# Nanobody recognition of a helical DUF47 protein

The target is a bacterial protein of the DUF47 family, or possibly one domain of it.

Target sequence: MQWLRIKKWFHKGVERLRWLASLFSKRLHIELAIIKLLNNIEVVGRKRDEVVLRLGERVLQLKESPSHDVFTDQEVRTIFKEIEAVNEEIETAKSRVSELSKLED

Its site spanned two helical stretches. One presented hydrophobic L28, L32, I34, I35 and L38 among polar E31, N39 and E42. The other ran from V97 toward the C-terminal D105. The binder was a 119-residue nanobody, numbered sequentially along its chain rather than by an antibody scheme.

Starting nanobody: EVQLVESGGGVVQPGGSLRLSCAASGSILSKNTTAWYRQAPGKQRELVALISISGNIYSADSVKGRFTISRVNAKDTVYLQMNSLRPEDTALYYCYMLKVRGSRYRQYWGQGTLVTVSS

In silico complex, binder last:
């Protein structure tokens, strides 16, 4: 009787279907992760623009006090550190998008 | 150039329903990731629902059970069915498409359609 062979063949078929369903589930999670990362890059980019605006405003204030060096100003130095941190966050997220995009294709 | 055109926004009472539509210029929505985002005044834009290239669906917890994303490939159109609407659902709703080829990607945004839920 070949019922054990049929049962074994069916279980292998079920495993193939489960494996395919796992791939489709992973694809949804990859697409979702990419979209969330891309939205975060835009949000952080707007935050960077606000910080750059603050820098411009501070520089204009310091121009009205000609004895003060812009690059030694404590607020300017703090703002530069904020910009560096934001740029690093953006680059890390872009690198992650690139990695995930390769897996999806 | 791909353009996404939303329609179906409007004013509705709490508990009401609306269906948003998003059409593209060129049969491409079925081949790419598509989603709906919303942004209320003073809030960050949030993902509402996503339909994957394979047809799998995600919905944000805030709308789960009330909003359903769907795609009709023959019409190259993506829909958002919004039921049991609440005042907190008031926002500008955007159609979104993500095209990924290898390590490169492009994002496409609609202009948005306004949904107002008010008594």
């Amino acid at each position: 009787m070949q019922w054990l062979r049929i049962k074994k063949w069916f279980h292998k078929g079920v495993e193939r279907l489960r494996w395919l369903a796992s791939l489709f589930s992973k694809r949804l999670h990859i697409e979702l992760a990419i979209i969330k990362l891309l939205n975060n890059i835009e949000v952080v980019g707007r935050k960077r623009d606000e910080v750059v605006l603050r820098l411009g405003e501070r520089v204009l204030q310091l121009k009205e006090s000609p004895s003060h060096d812009v690059f030694t100003d404590q607020e300017v130095r703090t703002i530069f550190k904020e910009i560096e941190a934001v740029n690093e966050e953006i680059e890390t997220a872009k690198s992650r998008v690139s990695e995930l995009s390769k897996l999806e294709d | 150039e791909v353009q996404l055109v939303e329609s179906g926004g409007g004013v509705v009472q709490p508990g009401g329903s609306l269906r948003l539509s998003c059409a593209a210029s060129g049969s491409i929505l079925s081949k790419n990731t598509t989603a709906w985002y919303r942004q209320a005044p003073g809030k960050q834009r949030e993902l509402v629902a996503l339909i994957s290239i394979s047809g799998n669906i995600y919905s944000a917890d805030s709308v789960k059970g009330r909003f359903t994303i769907s795609r009709v490939n023959a019409k190259d159109t993506v829909y958002l069915q919004m039921n049991s609407l609440r005042p907190e659902d008031t926002a500008l709703y955007y159609c979104y498409m993500l095209k990924v080829r290898g390590s490169r990607y492009r994002q496409y945004w609609g202009q948005g359609t306004l949904v107002t839920v008010s008594s």

All structures and binding effects described here were computed, and none was measured. Each candidate carried nanobody substitutions chosen by a script and was compared with the baseline, the best design up to that point.

## CDR3 along the helices

The first candidate carried S103Y in CDR3, where serine had rested against the target's K102. It was predicted to be tolerated, with no clear gain or loss, so the baseline stayed. The tyrosine packed on the target's S98 and K102 and hydrogen-bonded to the latter. Such polar contacts may have done little more than replace interactions with water.

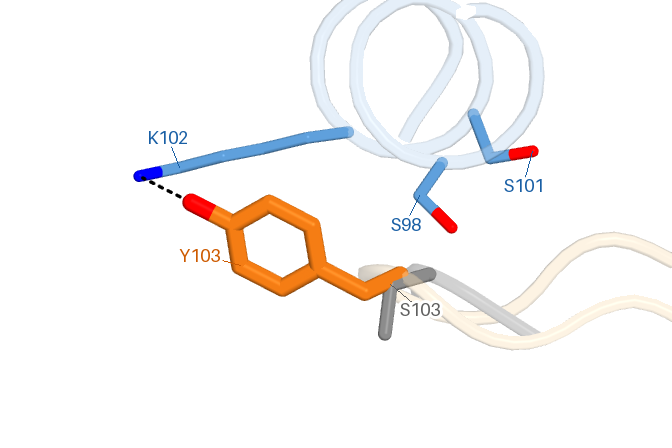
S103Y beside target S98, S101 and K102, with the old side chain gray, the new one orange and target residues blue. Each close-up shows one of several predicted models, with close polar atoms joined by dashes; some don't hold up in repeat predictions, and the text doesn't count them.

L98H replaced a CDR3 leucine that lay against the target's I34, I35 and L38. This substitution was predicted to be advantageous and entered the baseline. Histidine kept I35 and L38 but left I34. Elsewhere, the nanobody's L47, S52 and Y58 gained contact with target I35, E31 and L28, respectively, while its T33 and I53 lost their interactions with E31 and its L50 left L32. The benefit may therefore have come from reseating the nanobody more than from the histidine's own contacts.

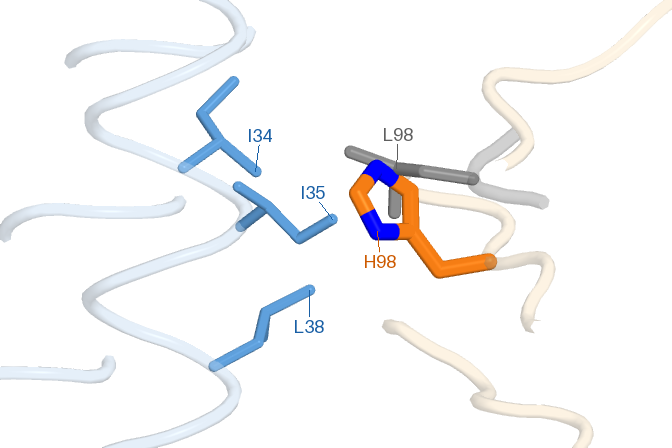
L98H with target I34, I35 and L38.

## CDR2 and the hydrophobic face

In CDR2, N56F altered an asparagine that now only grazed the target's F24, R27 and L28. The prediction was strongly damaging, and no reliable binding pose emerged. The sparse contacts did not explain this, although a rigid ring may have fitted poorly where a small polar residue had sat.

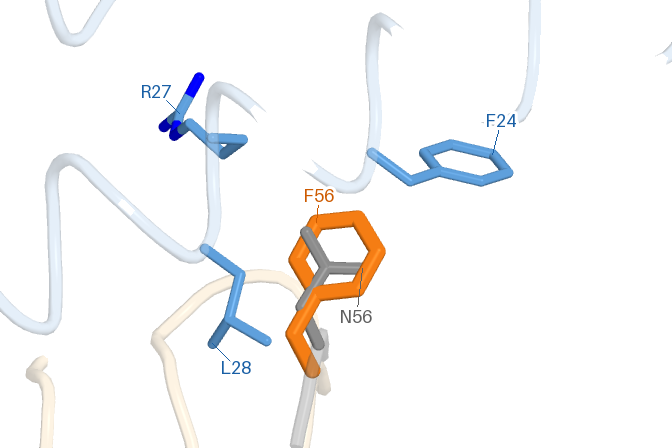
N56F with target F24, R27 and L28.

L50I+Y58V+Y105D changed two CDR2 residues and one in CDR3. Leucine had touched target I35, Y58 had covered target L28 and L32, and Y105 had lain on target L38, I41 and K94. Together the substitutions were predicted to be severely damaging, leaving the binding arrangement uncertain. Losing both aromatic rings and bringing a carboxylate toward hydrophobic surface were plausible causes, but could not be separated.

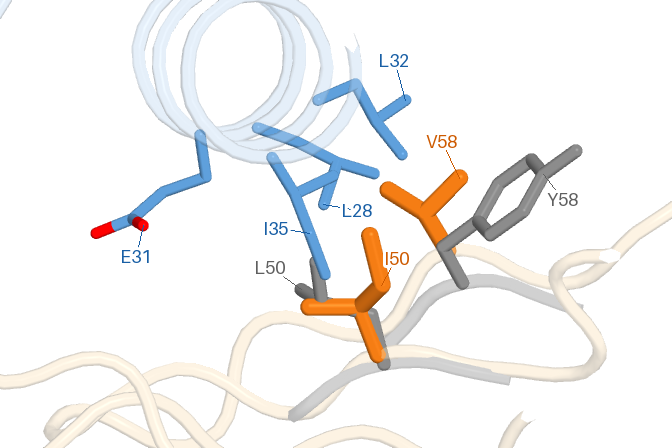
L50I and Y58V, overlaid on the baseline pose, with target L28, E31, L32 and I35.

Y105V changed only the CDR3 tyrosine that spanned the target's L38, I41 and K94. It proved highly damaging in the prediction. Valine touched target L38 and V97, but the framework also loosened: Y37 left target I35, and R45 lost its hydrogen bond to target N39 while moving away from the like-charged R46. Hydrophobicity alone apparently was not enough, and the broad ring may have helped position the whole nanobody.

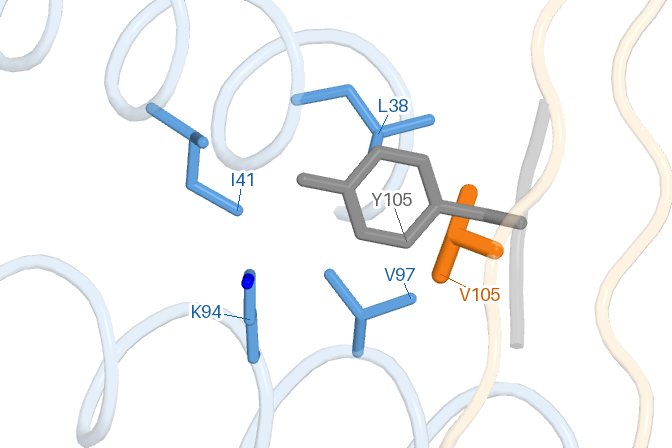
Y105V with target L38, I41, K94 and V97.

V100R+Y105S paired a change to that same tyrosine with one to a CDR3 valine that skimmed the target's I34, L38, V97 and S101. The pair was predicted to be very damaging, and the complex could not be modelled with confidence. Given the result with Y105V, removing the ring could have sufficed, so the arginine's effect remained unknown.

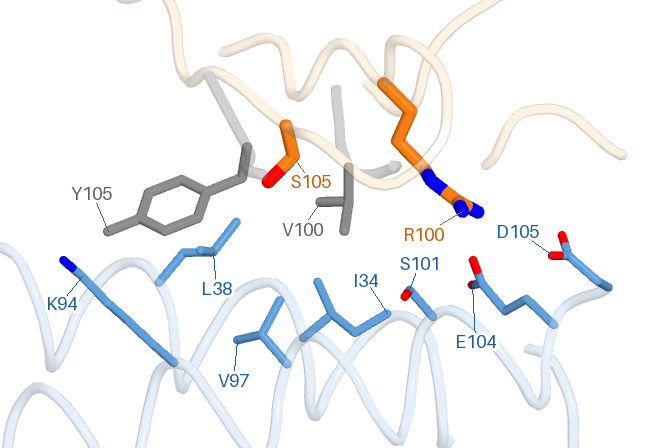
V100R and Y105S, overlaid on the baseline pose, with target residues including L38, K94, V97 and D105.

## CDR2 near target R27 and E31

S54R lengthened a CDR2 serine that had no persistent contact with the target. The substitution was predicted to be tolerated but brought no advantage, and it was not kept. Arginine packed against target R27, placing two positive charges close together. Meanwhile, the nanobody's N56 gained target F24 and its Y105 lost target I41. Added packing and charge repulsion may have roughly cancelled.

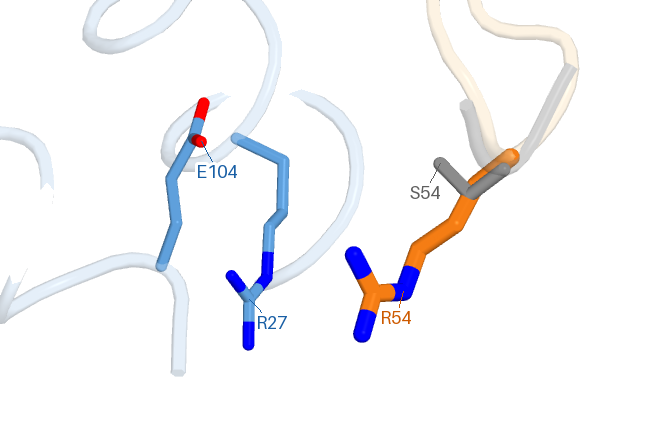
S54R with target R27 and E104.

In S52T+Y96R+Q107S, the original CDR2 serine had touched target E31, while the CDR3 tyrosine and glutamine had touched target I35 and L38, respectively. Modelling found the combination severely damaging and gave no dependable pose. Putting a charge beside I35 was one possible cause, though no substitution could be singled out.

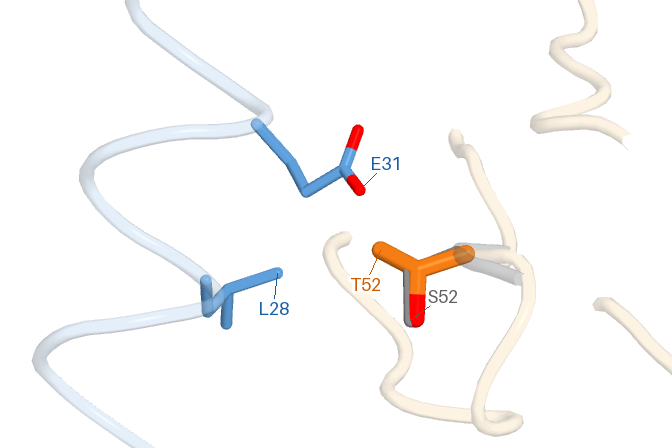
S52T, overlaid on the baseline pose, with target L28 and E31.

S52R alone replaced the small side chain next to the target's E31. It was predicted to be strongly damaging, with no well-defined complex. Although arginine can pair with glutamate, a salt bridge needs suitable space and geometry, and this position probably offered too little room.

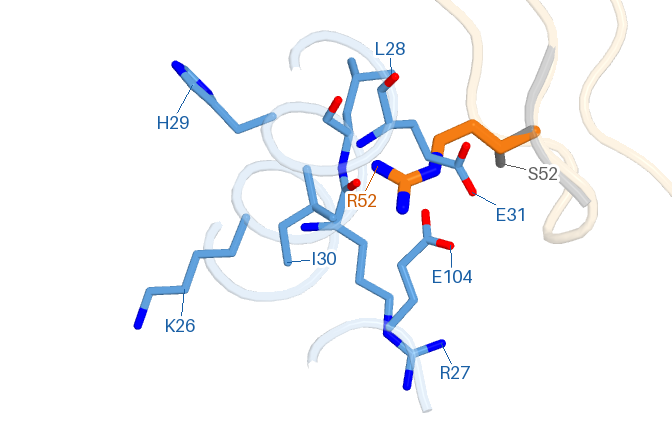
S52R, overlaid on the baseline pose, with target residues including R27, L28 and E31.

S52N+Y96L+V100S altered the serine beside target E31, the tyrosine on target I35 and the loosely engaged CDR3 valine. The predicted effect was very damaging, and the nanobody's placement was uncertain. Every replacement of S52 had been larger and had accompanied a loss, consistent with crowding, but reduced coverage of I35 could also have mattered here.

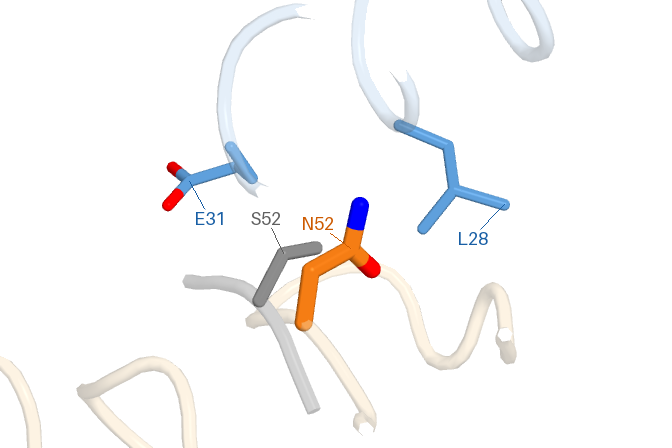
S52N with target L28 and E31.

## The central patch and the target's C-terminal end

L50W+H98W+Y105E changed the leucine on target I35, the histidine on target I35 and L38, and the tyrosine on target L38, I41 and K94. This candidate was predicted to be severely damaging and yielded no trustworthy pose. Two tryptophans may have overfilled the space around I35, while glutamate was a poor chemical substitute for the ring on L38.

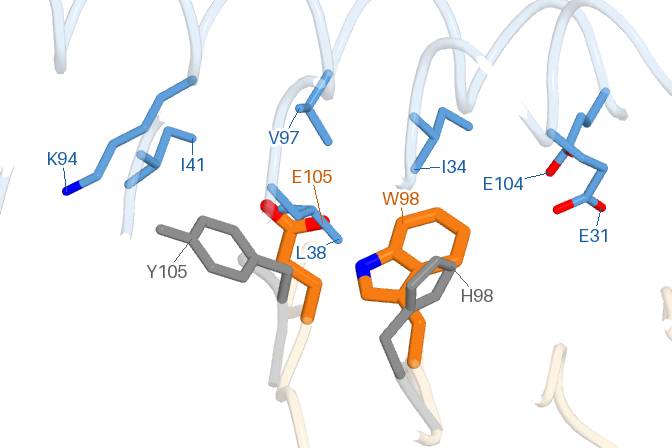
H98W and Y105E, overlaid on the baseline pose, with target residues including I34, L38, I41 and K94.

K99E+V100K+S103Y lay entirely in CDR3. K99 had made no lasting contact, V100 had brushed target I34, L38, V97 and S101, and S103 had only just reached target S98. The combination was predicted to be advantageous and became the baseline.

The new K100 formed a salt bridge with target D105 and a hydrogen bond with target S101. Y103 packed along the target's S98, S101, K102 and D105, hydrogen-bonding to D105, while E99 stayed out of contact. The nanobody's Y105 shifted from target I41 toward I34 and V97, and its R104 approached the like-charged target K94. Its S52 left target E31, and its G102 lost a backbone hydrogen bond to target S101. A better hold on the target's acidic end was the likely benefit. S103Y alone had been neutral in the starting design, however, and the credit could not be divided.

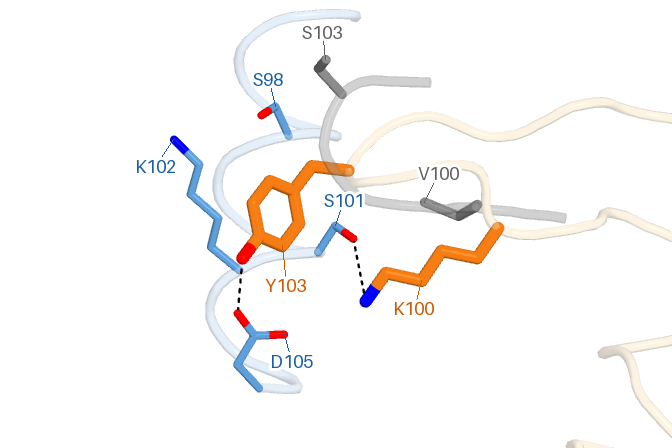
S103Y and V100K with target S98, S101, K102 and D105, the previous nanobody overlaid on the new pose.

L50I+Y105N replaced the leucine on target I35 and the tyrosine that now covered target I34, L38, V97 and S101 and hydrogen-bonded to S101. The pair was predicted to be highly damaging, with no convincing pose. Asparagine can form hydrogen bonds but could hardly bridge both helical stretches as the ring had. The isoleucine's contribution was unresolved.

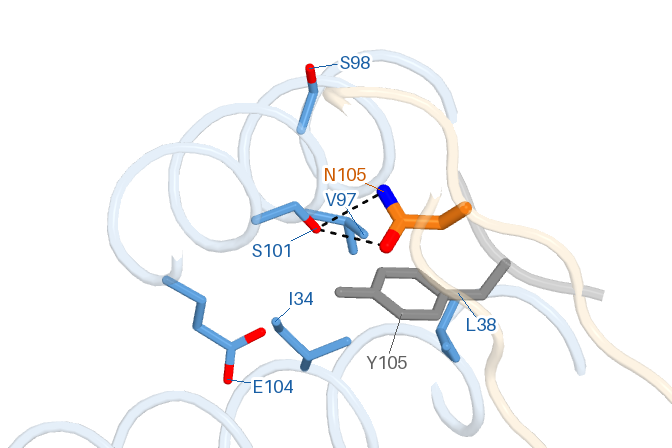
Y105N with target residues including I34, L38, V97 and S101.

K100Y exchanged the lysine that bonded to the target's S101 and D105. A strongly damaging effect was predicted, and no reliable complex formed in the model. Tyrosine could not preserve the salt bridge. Because uncharged valine had been accommodated earlier, the ring's bulk may also have contributed.

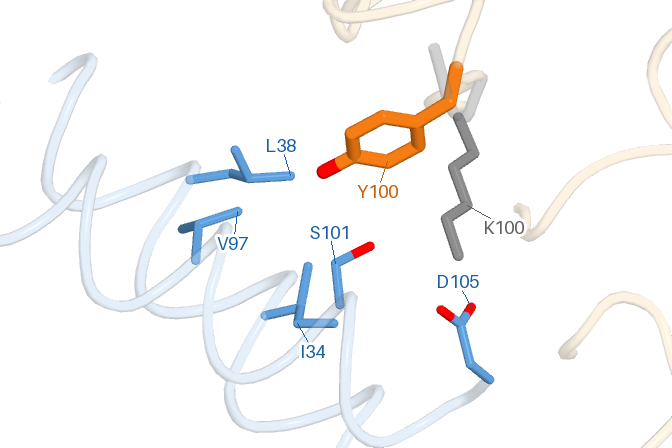
K100Y, overlaid on the baseline pose, with target I34, L38, V97, S101 and D105.

Y58F+H98M+K100Q changed the tyrosine on target L28 and L32, the histidine on target I35 and L38, and the lysine paired with target D105. Taken together, they were predicted to be very damaging and left the pose unresolved. Losing the salt bridge or undoing the seating associated with histidine could have been responsible, and the missing hydroxyl could not be excluded.

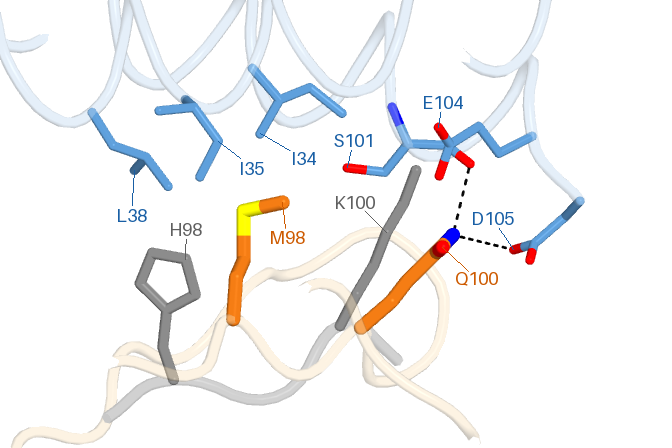
H98M and K100Q with target residues including I35, L38, S101 and D105.

## The C-terminal side of CDR3

R104S+Q107S shortened the arginine near target K94 and the glutamine resting on target L38. The pair was predicted to be advantageous and was carried forward. S104 made no sustained contact, and S107 only grazed the target's L38 and E42. Relief of repulsion between positive charges was a plausible reason, although neither substitution was tested alone.

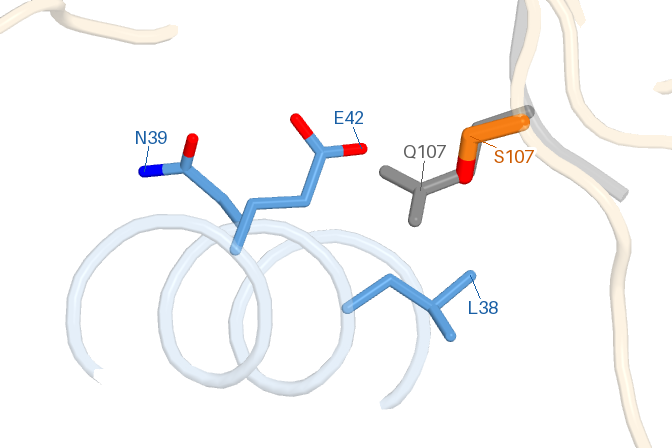
Q107S with target L38, N39 and E42.

## The assembled interface

The best design overall carried L98H+K99E+V100K+S103Y+R104S+Q107S, all in CDR3. It was predicted to be far better than the start, with moderate confidence in the modelled interface.

Final nanobody: EVQLVESGGGVVQPGGSLRLSCAASGSILSKNTTAWYRQAPGKQRELVALISISGNIYSADSVKGRFTISRVNAKDTVYLQMNSLRPEDTALYYCYMHEKRGYSYRSYWGQGTLVTVSS

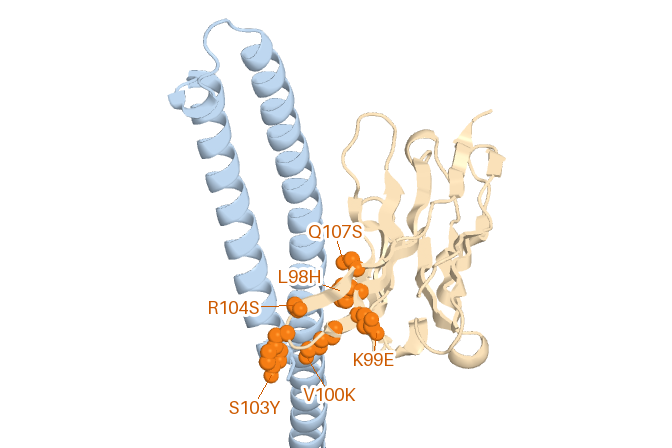
The final complex, with the target pale blue, the nanobody pale orange and side chains that differ from the start shown as orange spheres.

## What the target wants from a binder

The predictions favored close coverage of the target's hydrophobic face. The nanobody's Y37, L47, L50, Y96 and H98 gathered around target I35, with histidine preferred to leucine at position 98, while its Y58 covered target L32. A broad ring at nanobody position 105 joined target I34 and L38 to V97 and S101, and every candidate lacking that tyrosine fared much worse.

At the polar margins, the models favored complementary partners. Framework R45 bonded to target N39 and E42, and framework W109 also hydrogen-bonded to E42. Lysine at nanobody position 100 and tyrosine at 103, adopted together with E99, engaged target D105. Small serines at nanobody positions 104 and 107 were favored as a pair.

The predictions argued against arginine at nanobody position 52 and against the aromatic substitutions N56F and K100Y. More tentatively, they discouraged other enlargements of S52, extra bulk around target I35 and a positive charge beside target K94.